Engineer: The target is a response regulatory domain-containing protein from Mesonia, possibly just one domain of it, and the binder is a nanobody.

Target sequence: MENKIKIFLVDDQQIANFIMKKVISTLAIDCEVIAFDKPKEALSALSENKPHLIFLDLNMPLINGWQFLEYMQDDQETKVVILTSSIDPVDEKKSKEFPQVIHYETKPPSKEKIKAIISREIK

Starting nanobody: EVQLVESGGGLVQPGGSLRLSCVGSGRERVFPIMGWYRQAPGQEPEFLARITVLGKAEYADSVKGRFTISRDLAKSTVYLQMDYLKPEDTAVYYCNAKESRDSPDAWGQGTQVTVSS

The two are predicted to dock like this:
């Protein structure tokens, strides 16, 4: 049985995606990681080839993270981790309205937290 | 403002096929739901198909198995593949889209499909 985790990183800032790729590469977990700096491209890829997990930024131009979650509601299997710079508790409360969201994390997330999240999805 | 432009209509023999296209304005935008309706002369508009962002489709019973809806998010385009066309499929075909659940539907101008020998 294949247990490789497929992960999308969706953040309009390329440097954020680069940092997350580097952190994930240090975890010694067999992952396929695809980064998208345009949310529309991630949605297109999601409709064709579902990941197990998405790390999703909220503050993106044109299609923000909340719109992204709305657009992916048909997908009940893919899990989402929100990564955000927001300290507004309203945003964390709003995230609970989306069943796909399994974690809400403030940037920058700790390596230990990322490892714990990904390790739970391997099982 | 939302603009939808249909194309691909025409005259076709019974048993033939056509593919309709509808291009939505605002390439940066994603419409959560896009779909197709038709109206024959003297008839009420009839729902045919709709499709979500991730490609989940719903069809009217009258066209299930013969019509296929699809979309291309990059091109802001929705398609209707129509196979095994019958004379009763003759109508003006309209694309529609919602920008949000609470928004009024946007409609195209329509494209004529005529199925005749």

What is the site like?

Analyst: It is mostly helical, with adjoining loops. The target offers hydrophobic L43, L46, I63, Y71 and M72, bordered by charged K40, E70, D74 and D75. Numbering is sequential along each chain, not by an antibody scheme. Every structure and every effect on binding here is a computed prediction, not a measurement.

Engineer: Each mutant is compared with the parent, the best design so far. What does L54M/S100R do?

Analyst: It is predicted to bind more weakly. In the parent, CDR2's L54 lies against target L46, S47, M72, D74 and D75, while CDR3's S100 has no stable partner. The mutant cannot be placed reliably. Flexible methionine may fill that patch less well, but neither change is isolated.

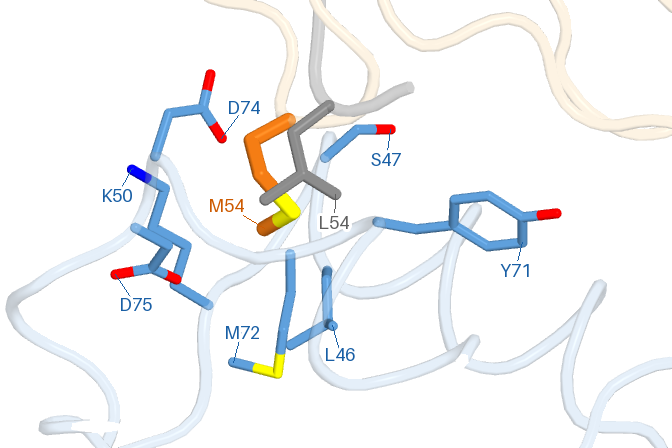
L54M near target L46, M72 and D74, with the old side chain gray, the new one orange and target residues blue. Throughout, dashed lines are the polar contacts of just the one model drawn; the discussion ignores those that don't recur across predictions.

Engineer: And V30Y/L54M?

Analyst: Predicted binding is weaker. CDR1's V30 touches target K40, I63 and Y71, and its backbone hydrogen-bonds to Y71. A bulky ring there could disturb the fit, as could the methionine, but the mutant's position is too uncertain to tell.

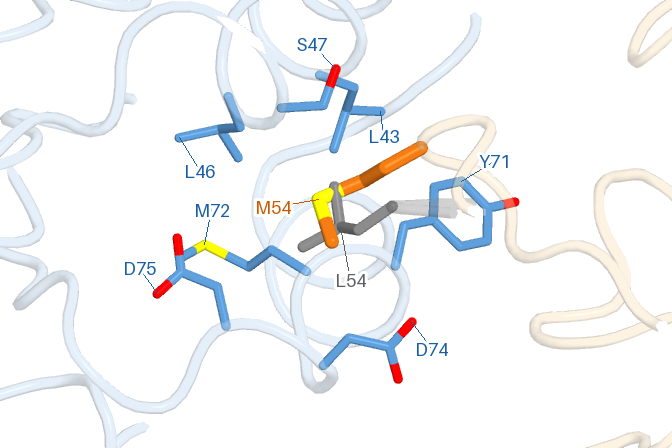
L54M beside target L43, L46 and M72.

Engineer: What about V30Y/P32L/S100R?

Analyst: It is predicted to bind about as tightly as the parent. Binder Y30 keeps the backbone bond but leaves target K40. L32 adds target E70 to proline's contact with Y71, and R100 forms a salt bridge with E70. However, the nanobody shifts, losing contacts with target L43, S47 and L62 and bringing its R29 near the like-charged K40. Gains and losses may cancel.

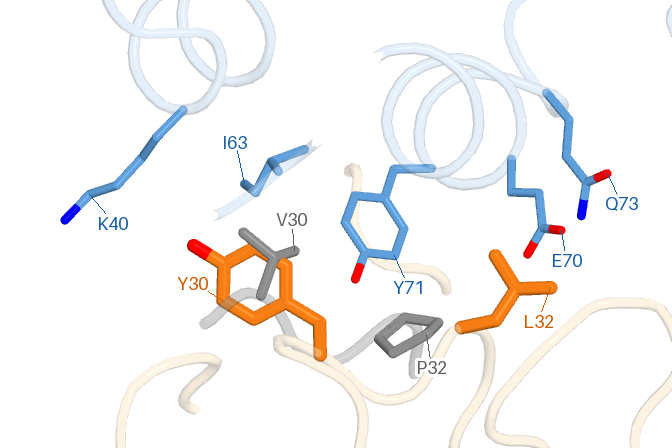
V30Y and P32L with target I63, E70 and Y71.

Engineer: How does R29S/V30Y fare?

Analyst: The prediction is weaker binding. Binder R29 only grazes target K40 in the parent, whereas V30 is well engaged. No dependable arrangement emerges for the mutant, so contacts cannot explain the loss.

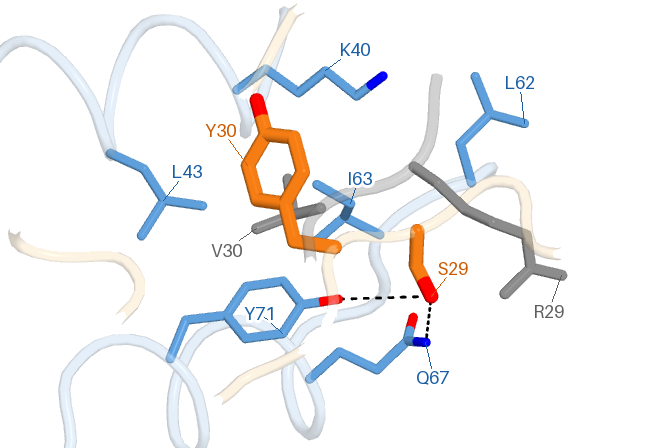
R29S and V30Y near target K40, I63 and Y71.

Engineer: And V30Y/S100R?

Analyst: This mutant is expected to bind more weakly, and its placement is unresolved. It differs from V30Y/P32L/S100R only in keeping the binder's proline, so leucine at 32 appears to help in this combination.

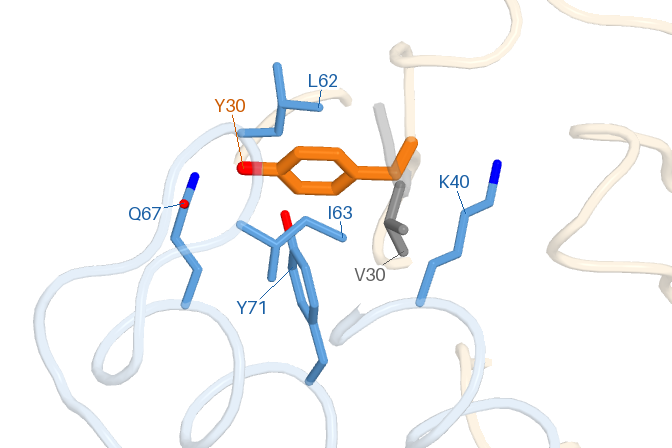
V30Y laid onto the parent's pose, near target K40, I63 and Y71.

Engineer: What happens with P32L/S100R?

Analyst: It is predicted to bind much more tightly and becomes the parent. Binder L32 rests on target Y71, as proline did. R100 reaches target Q67 and pairs with negatively charged E70, which serine did not. Binder R29 and E99 gain backbone hydrogen bonds to target K40 and Y71 respectively, and V30 picks up L43. Replacing rigid proline may let the loop settle, though the two changes share the credit.

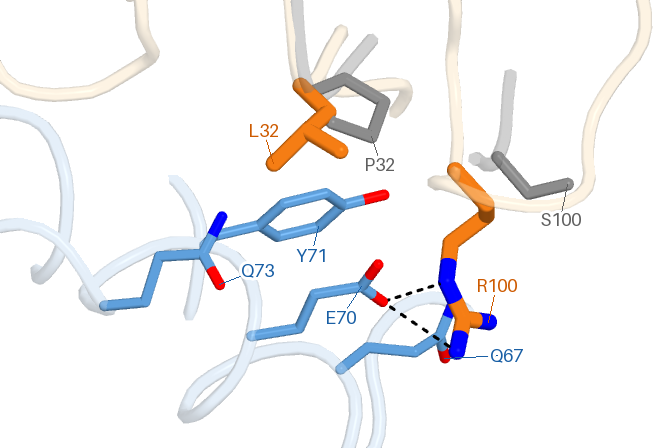
P32L and S100R with target Q67, E70 and Y71.

Engineer: From that parent, G26E/R27Q?

Analyst: Predicted binding is essentially unchanged, so the parent stays. CDR1 position 26 has no lasting target contact either way. Q27 keeps arginine's backbone hydrogen bond to target K40, which plausibly needs no particular side chain. Binder R29 loses its own bond to K40 at no evident net cost.

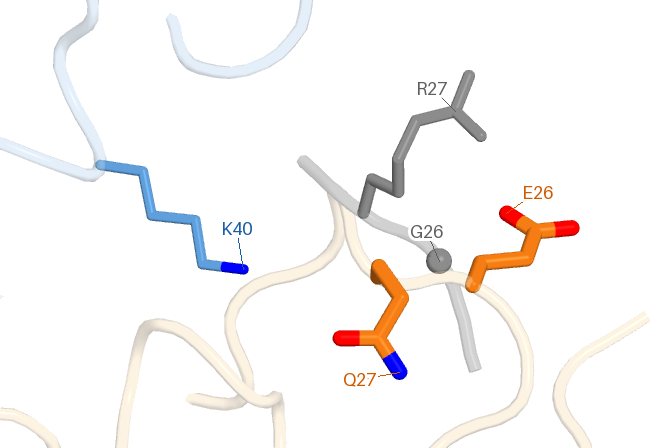
G26E and R27Q near target K40.

Engineer: What about R29S/V53Y/L54Y?

Analyst: Far weaker binding is predicted, with no trustworthy placement. In the parent, binder R29 bonds to target K40, V53 meets target L43 and Y71, and L54 covers the patch around M72. Two adjacent tyrosines may be too bulky there.

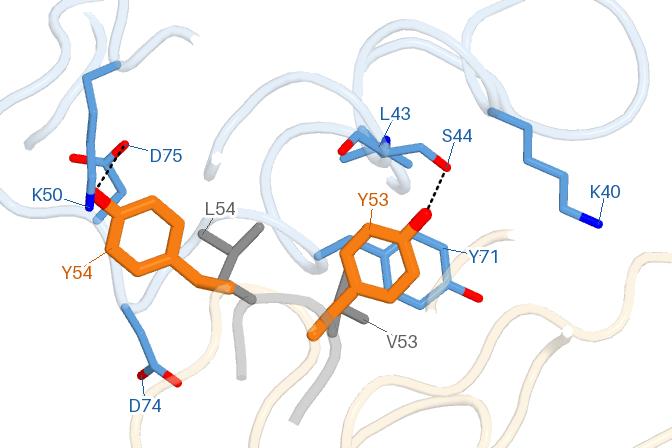
V53Y and L54Y near target L43, Y71 and D74.

Engineer: And L32A/V53A/R100S?

Analyst: It is predicted to bind much more weakly, and where it sits is unclear. The alanines shorten two binder side chains that lean on target Y71, and serine removes the charge that pairs with target E70. Any of these could contribute.

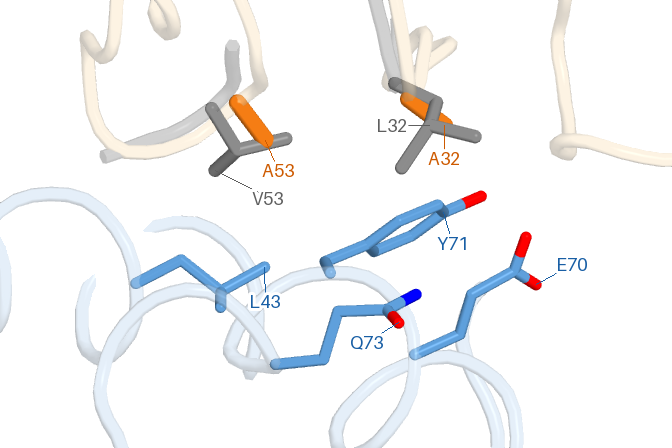
L32A and V53A around target L43, E70 and Y71.

Engineer: How about L32V/K56L?

Analyst: Computed binding weakens sharply, leaving no reliable complex to inspect. Valine may not reach target Y71 as binder L32 does. CDR2's K56 lies against target D74, and leucine would put an uncharged, greasy group beside that acid.

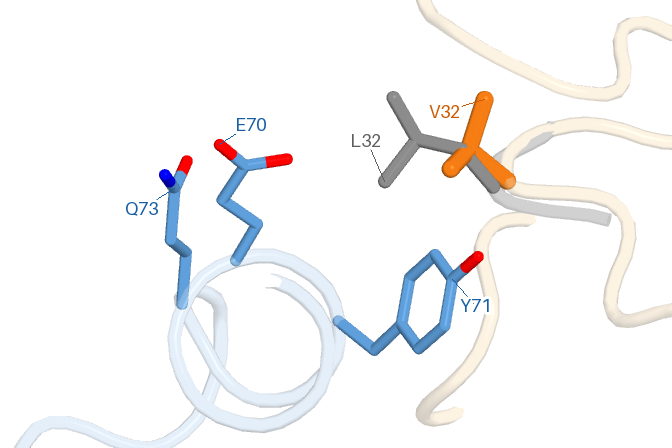
L32V beside target E70, Y71 and Q73.

Engineer: What does E28Y/T52K/L54Y give?

Analyst: It is expected to bind far more weakly. The parent's E28 touches target L62, and its T52 nestles against target D74 with a hydrogen bond. Lysine suits an acid in charge but may be too long here, and L54Y adds bulk nearby. That remains conjecture, since the mutant's orientation is uncertain.

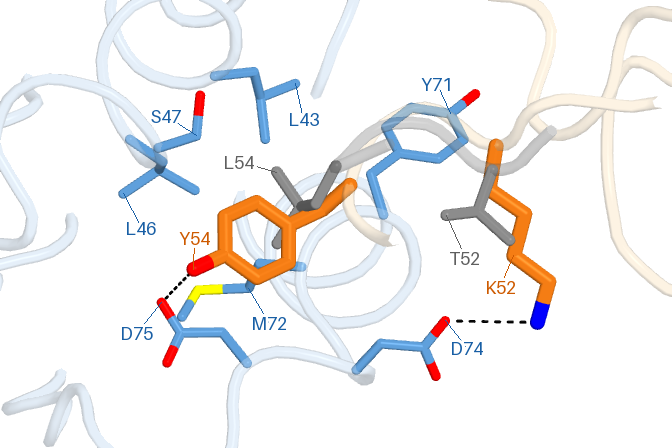
T52K and L54Y near target L46, M72 and D74.

Engineer: And R27V/L54Y/R101H?

Analyst: A large loss of binding is predicted, with no convincing fit. The parent's R27 bonds to target K40 through its backbone. CDR3's R101 makes a salt bridge and a backbone bond with target E70, plus a hydrogen bond to Q73, and shorter, mostly neutral histidine is unlikely to match that. All three L54Y mutants so far fare badly, though each carries other changes.

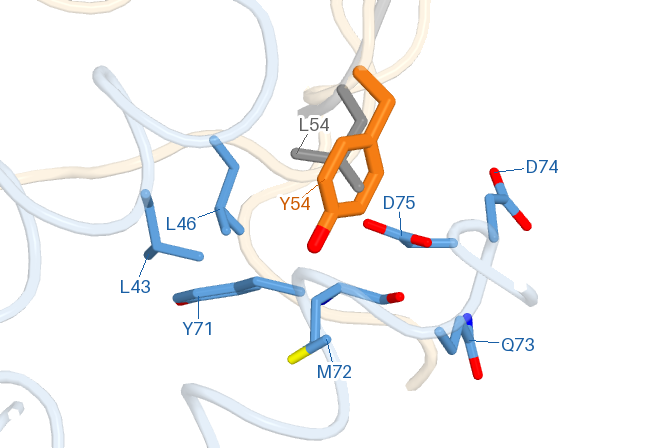
L54Y among target L46, M72 and D75.

Engineer: What about G26Y/R29S/V30Y?

Analyst: This one is predicted to bind more tightly and becomes the parent. Binder Y26 stays clear of the target, like the glycine. S29 gives up the backbone bond to target K40 and merely brushes the surface around I63. Y30 loses I63 but retains K40, L43 and Y71, backbone bond included. Binder R101 gains target F98, while R27 loses K40 and L54 loses S47 and D75.

These contacts do not readily explain the gain. R29S/V30Y was unfavorable in the starting design, so its effect seems to depend on Y26, L32 or R100.

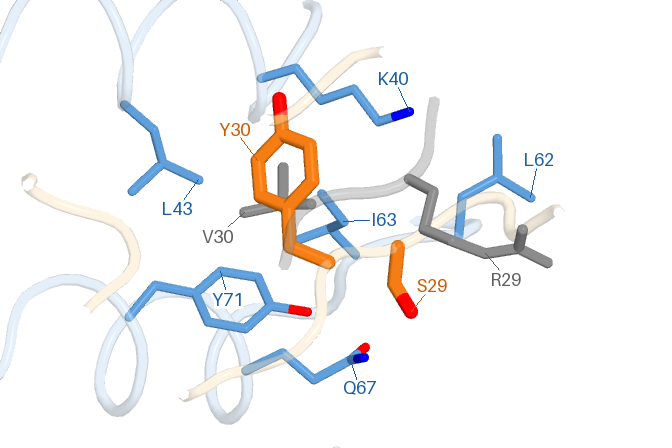
R29S and V30Y with target K40, L43 and Y71.

Engineer: On that parent, T52N/R101S?

Analyst: It is predicted to bind much more weakly. Binder N52 still hydrogen-bonds to target D74 but lacks threonine's snug contact. S101 hydrogen-bonds to target E70, yet no longer lies along E70 and F98 as arginine does. Although binder Y30 gains target I63, hydrogen bonds apparently cannot replace the lost close fit.

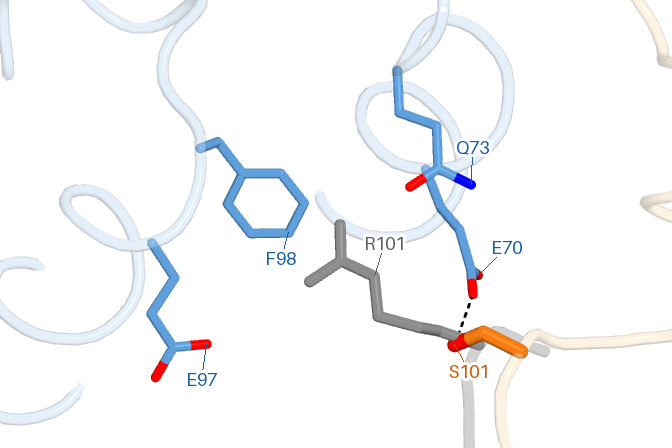
R101S near target E70, E97 and F98.

Engineer: And R100K/R101F?

Analyst: Predicted binding is far weaker. Binder K100 keeps the charge but hardly reaches target E70, losing the salt bridge and the Q67 contact. F101 touches E70 without arginine's backbone bond or its contact with target F98. Binder L54 gains target D74, evidently too little to compensate. Arginine's reach and broad charged tip may matter at both positions.

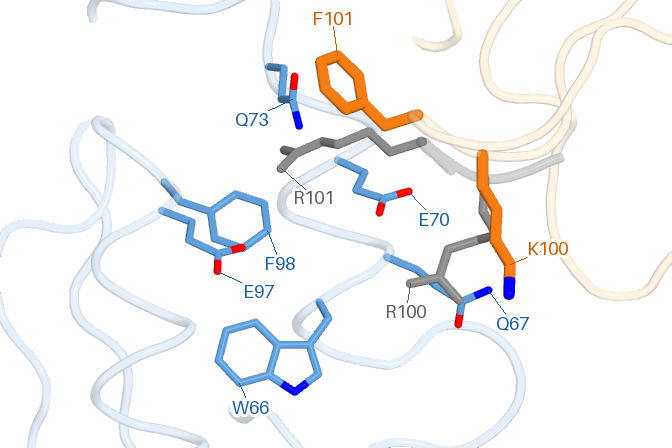
R100K and R101F with target Q67, E70 and F98.

Engineer: What about S29R/Y30V/R101Y?

Analyst: The mutant is expected to bind much more weakly. Binder R29 just skims target K40, and V30 trades target L43 for I63. Y101 keeps the backbone bond to target E70 but loses close contact with E70 and F98. Binder R27 and L54 recover earlier contacts. Because R29 and V30 served well in the previous parent, R101Y is the likeliest cause, though it is not isolated.

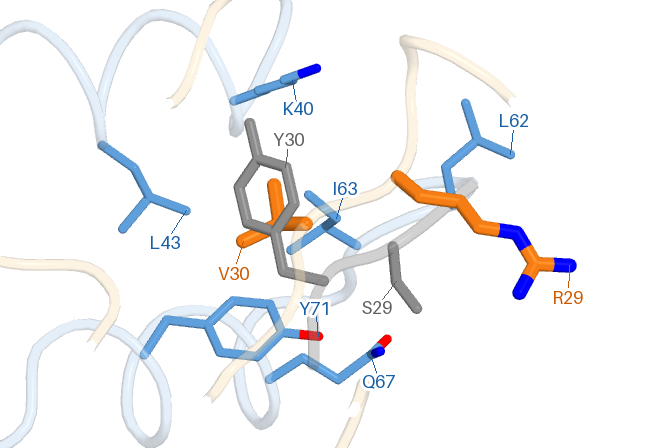
S29R and Y30V near target K40, I63 and Y71.

Engineer: Which design is best overall?

Analyst: The one carrying G26Y/R29S/V30Y/P32L/S100R. It is predicted to bind much more tightly than the start, with moderate confidence in its interface.

Final nanobody: EVQLVESGGGLVQPGGSLRLSCVGSYRESYFLIMGWYRQAPGQEPEFLARITVLGKAEYADSVKGRFTISRDLAKSTVYLQMDYLKPEDTAVYYCNAKERRDSPDAWGQGTQVTVSS

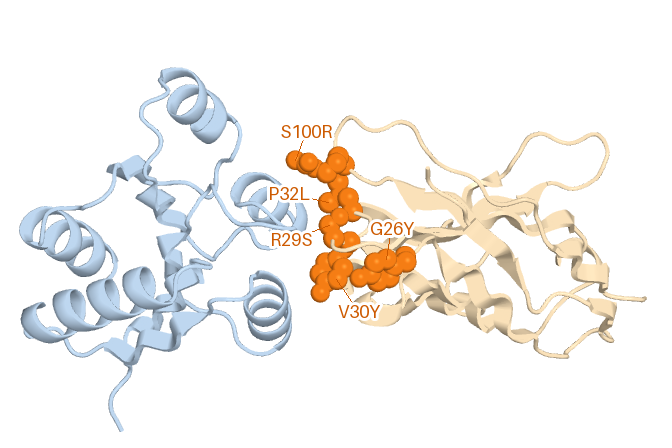
The whole final complex, with the target pale blue, the binder pale orange and side chains that differ from the start as orange spheres.

Engineer: So what does this target want?

Analyst: The predictions favor hydrophobic cover for target Y71, from binder L32, V53 and position 30, whose backbone also bonds to it. Tyrosine at 30 is favored only alongside the other retained changes, while valine also fits. In CDR3, they favor arginines at 100 and 101 around target E70, extending to Q67 and F98. In CDR2, they favor leucine at 54 against target L46 and M72, with compact, polar T52 and positive K56 beside target D74. Binder E28 holds the edge at target K40 and L62, and position 26 appears tolerant.

They disfavor methionine or tyrosine at binder position 54, smaller side chains at 32, replacing V53, T52 or K56, and giving up either CDR3 arginine, even for lysine at 100. Those warnings come from combined changes, so each is an inference about the individual position.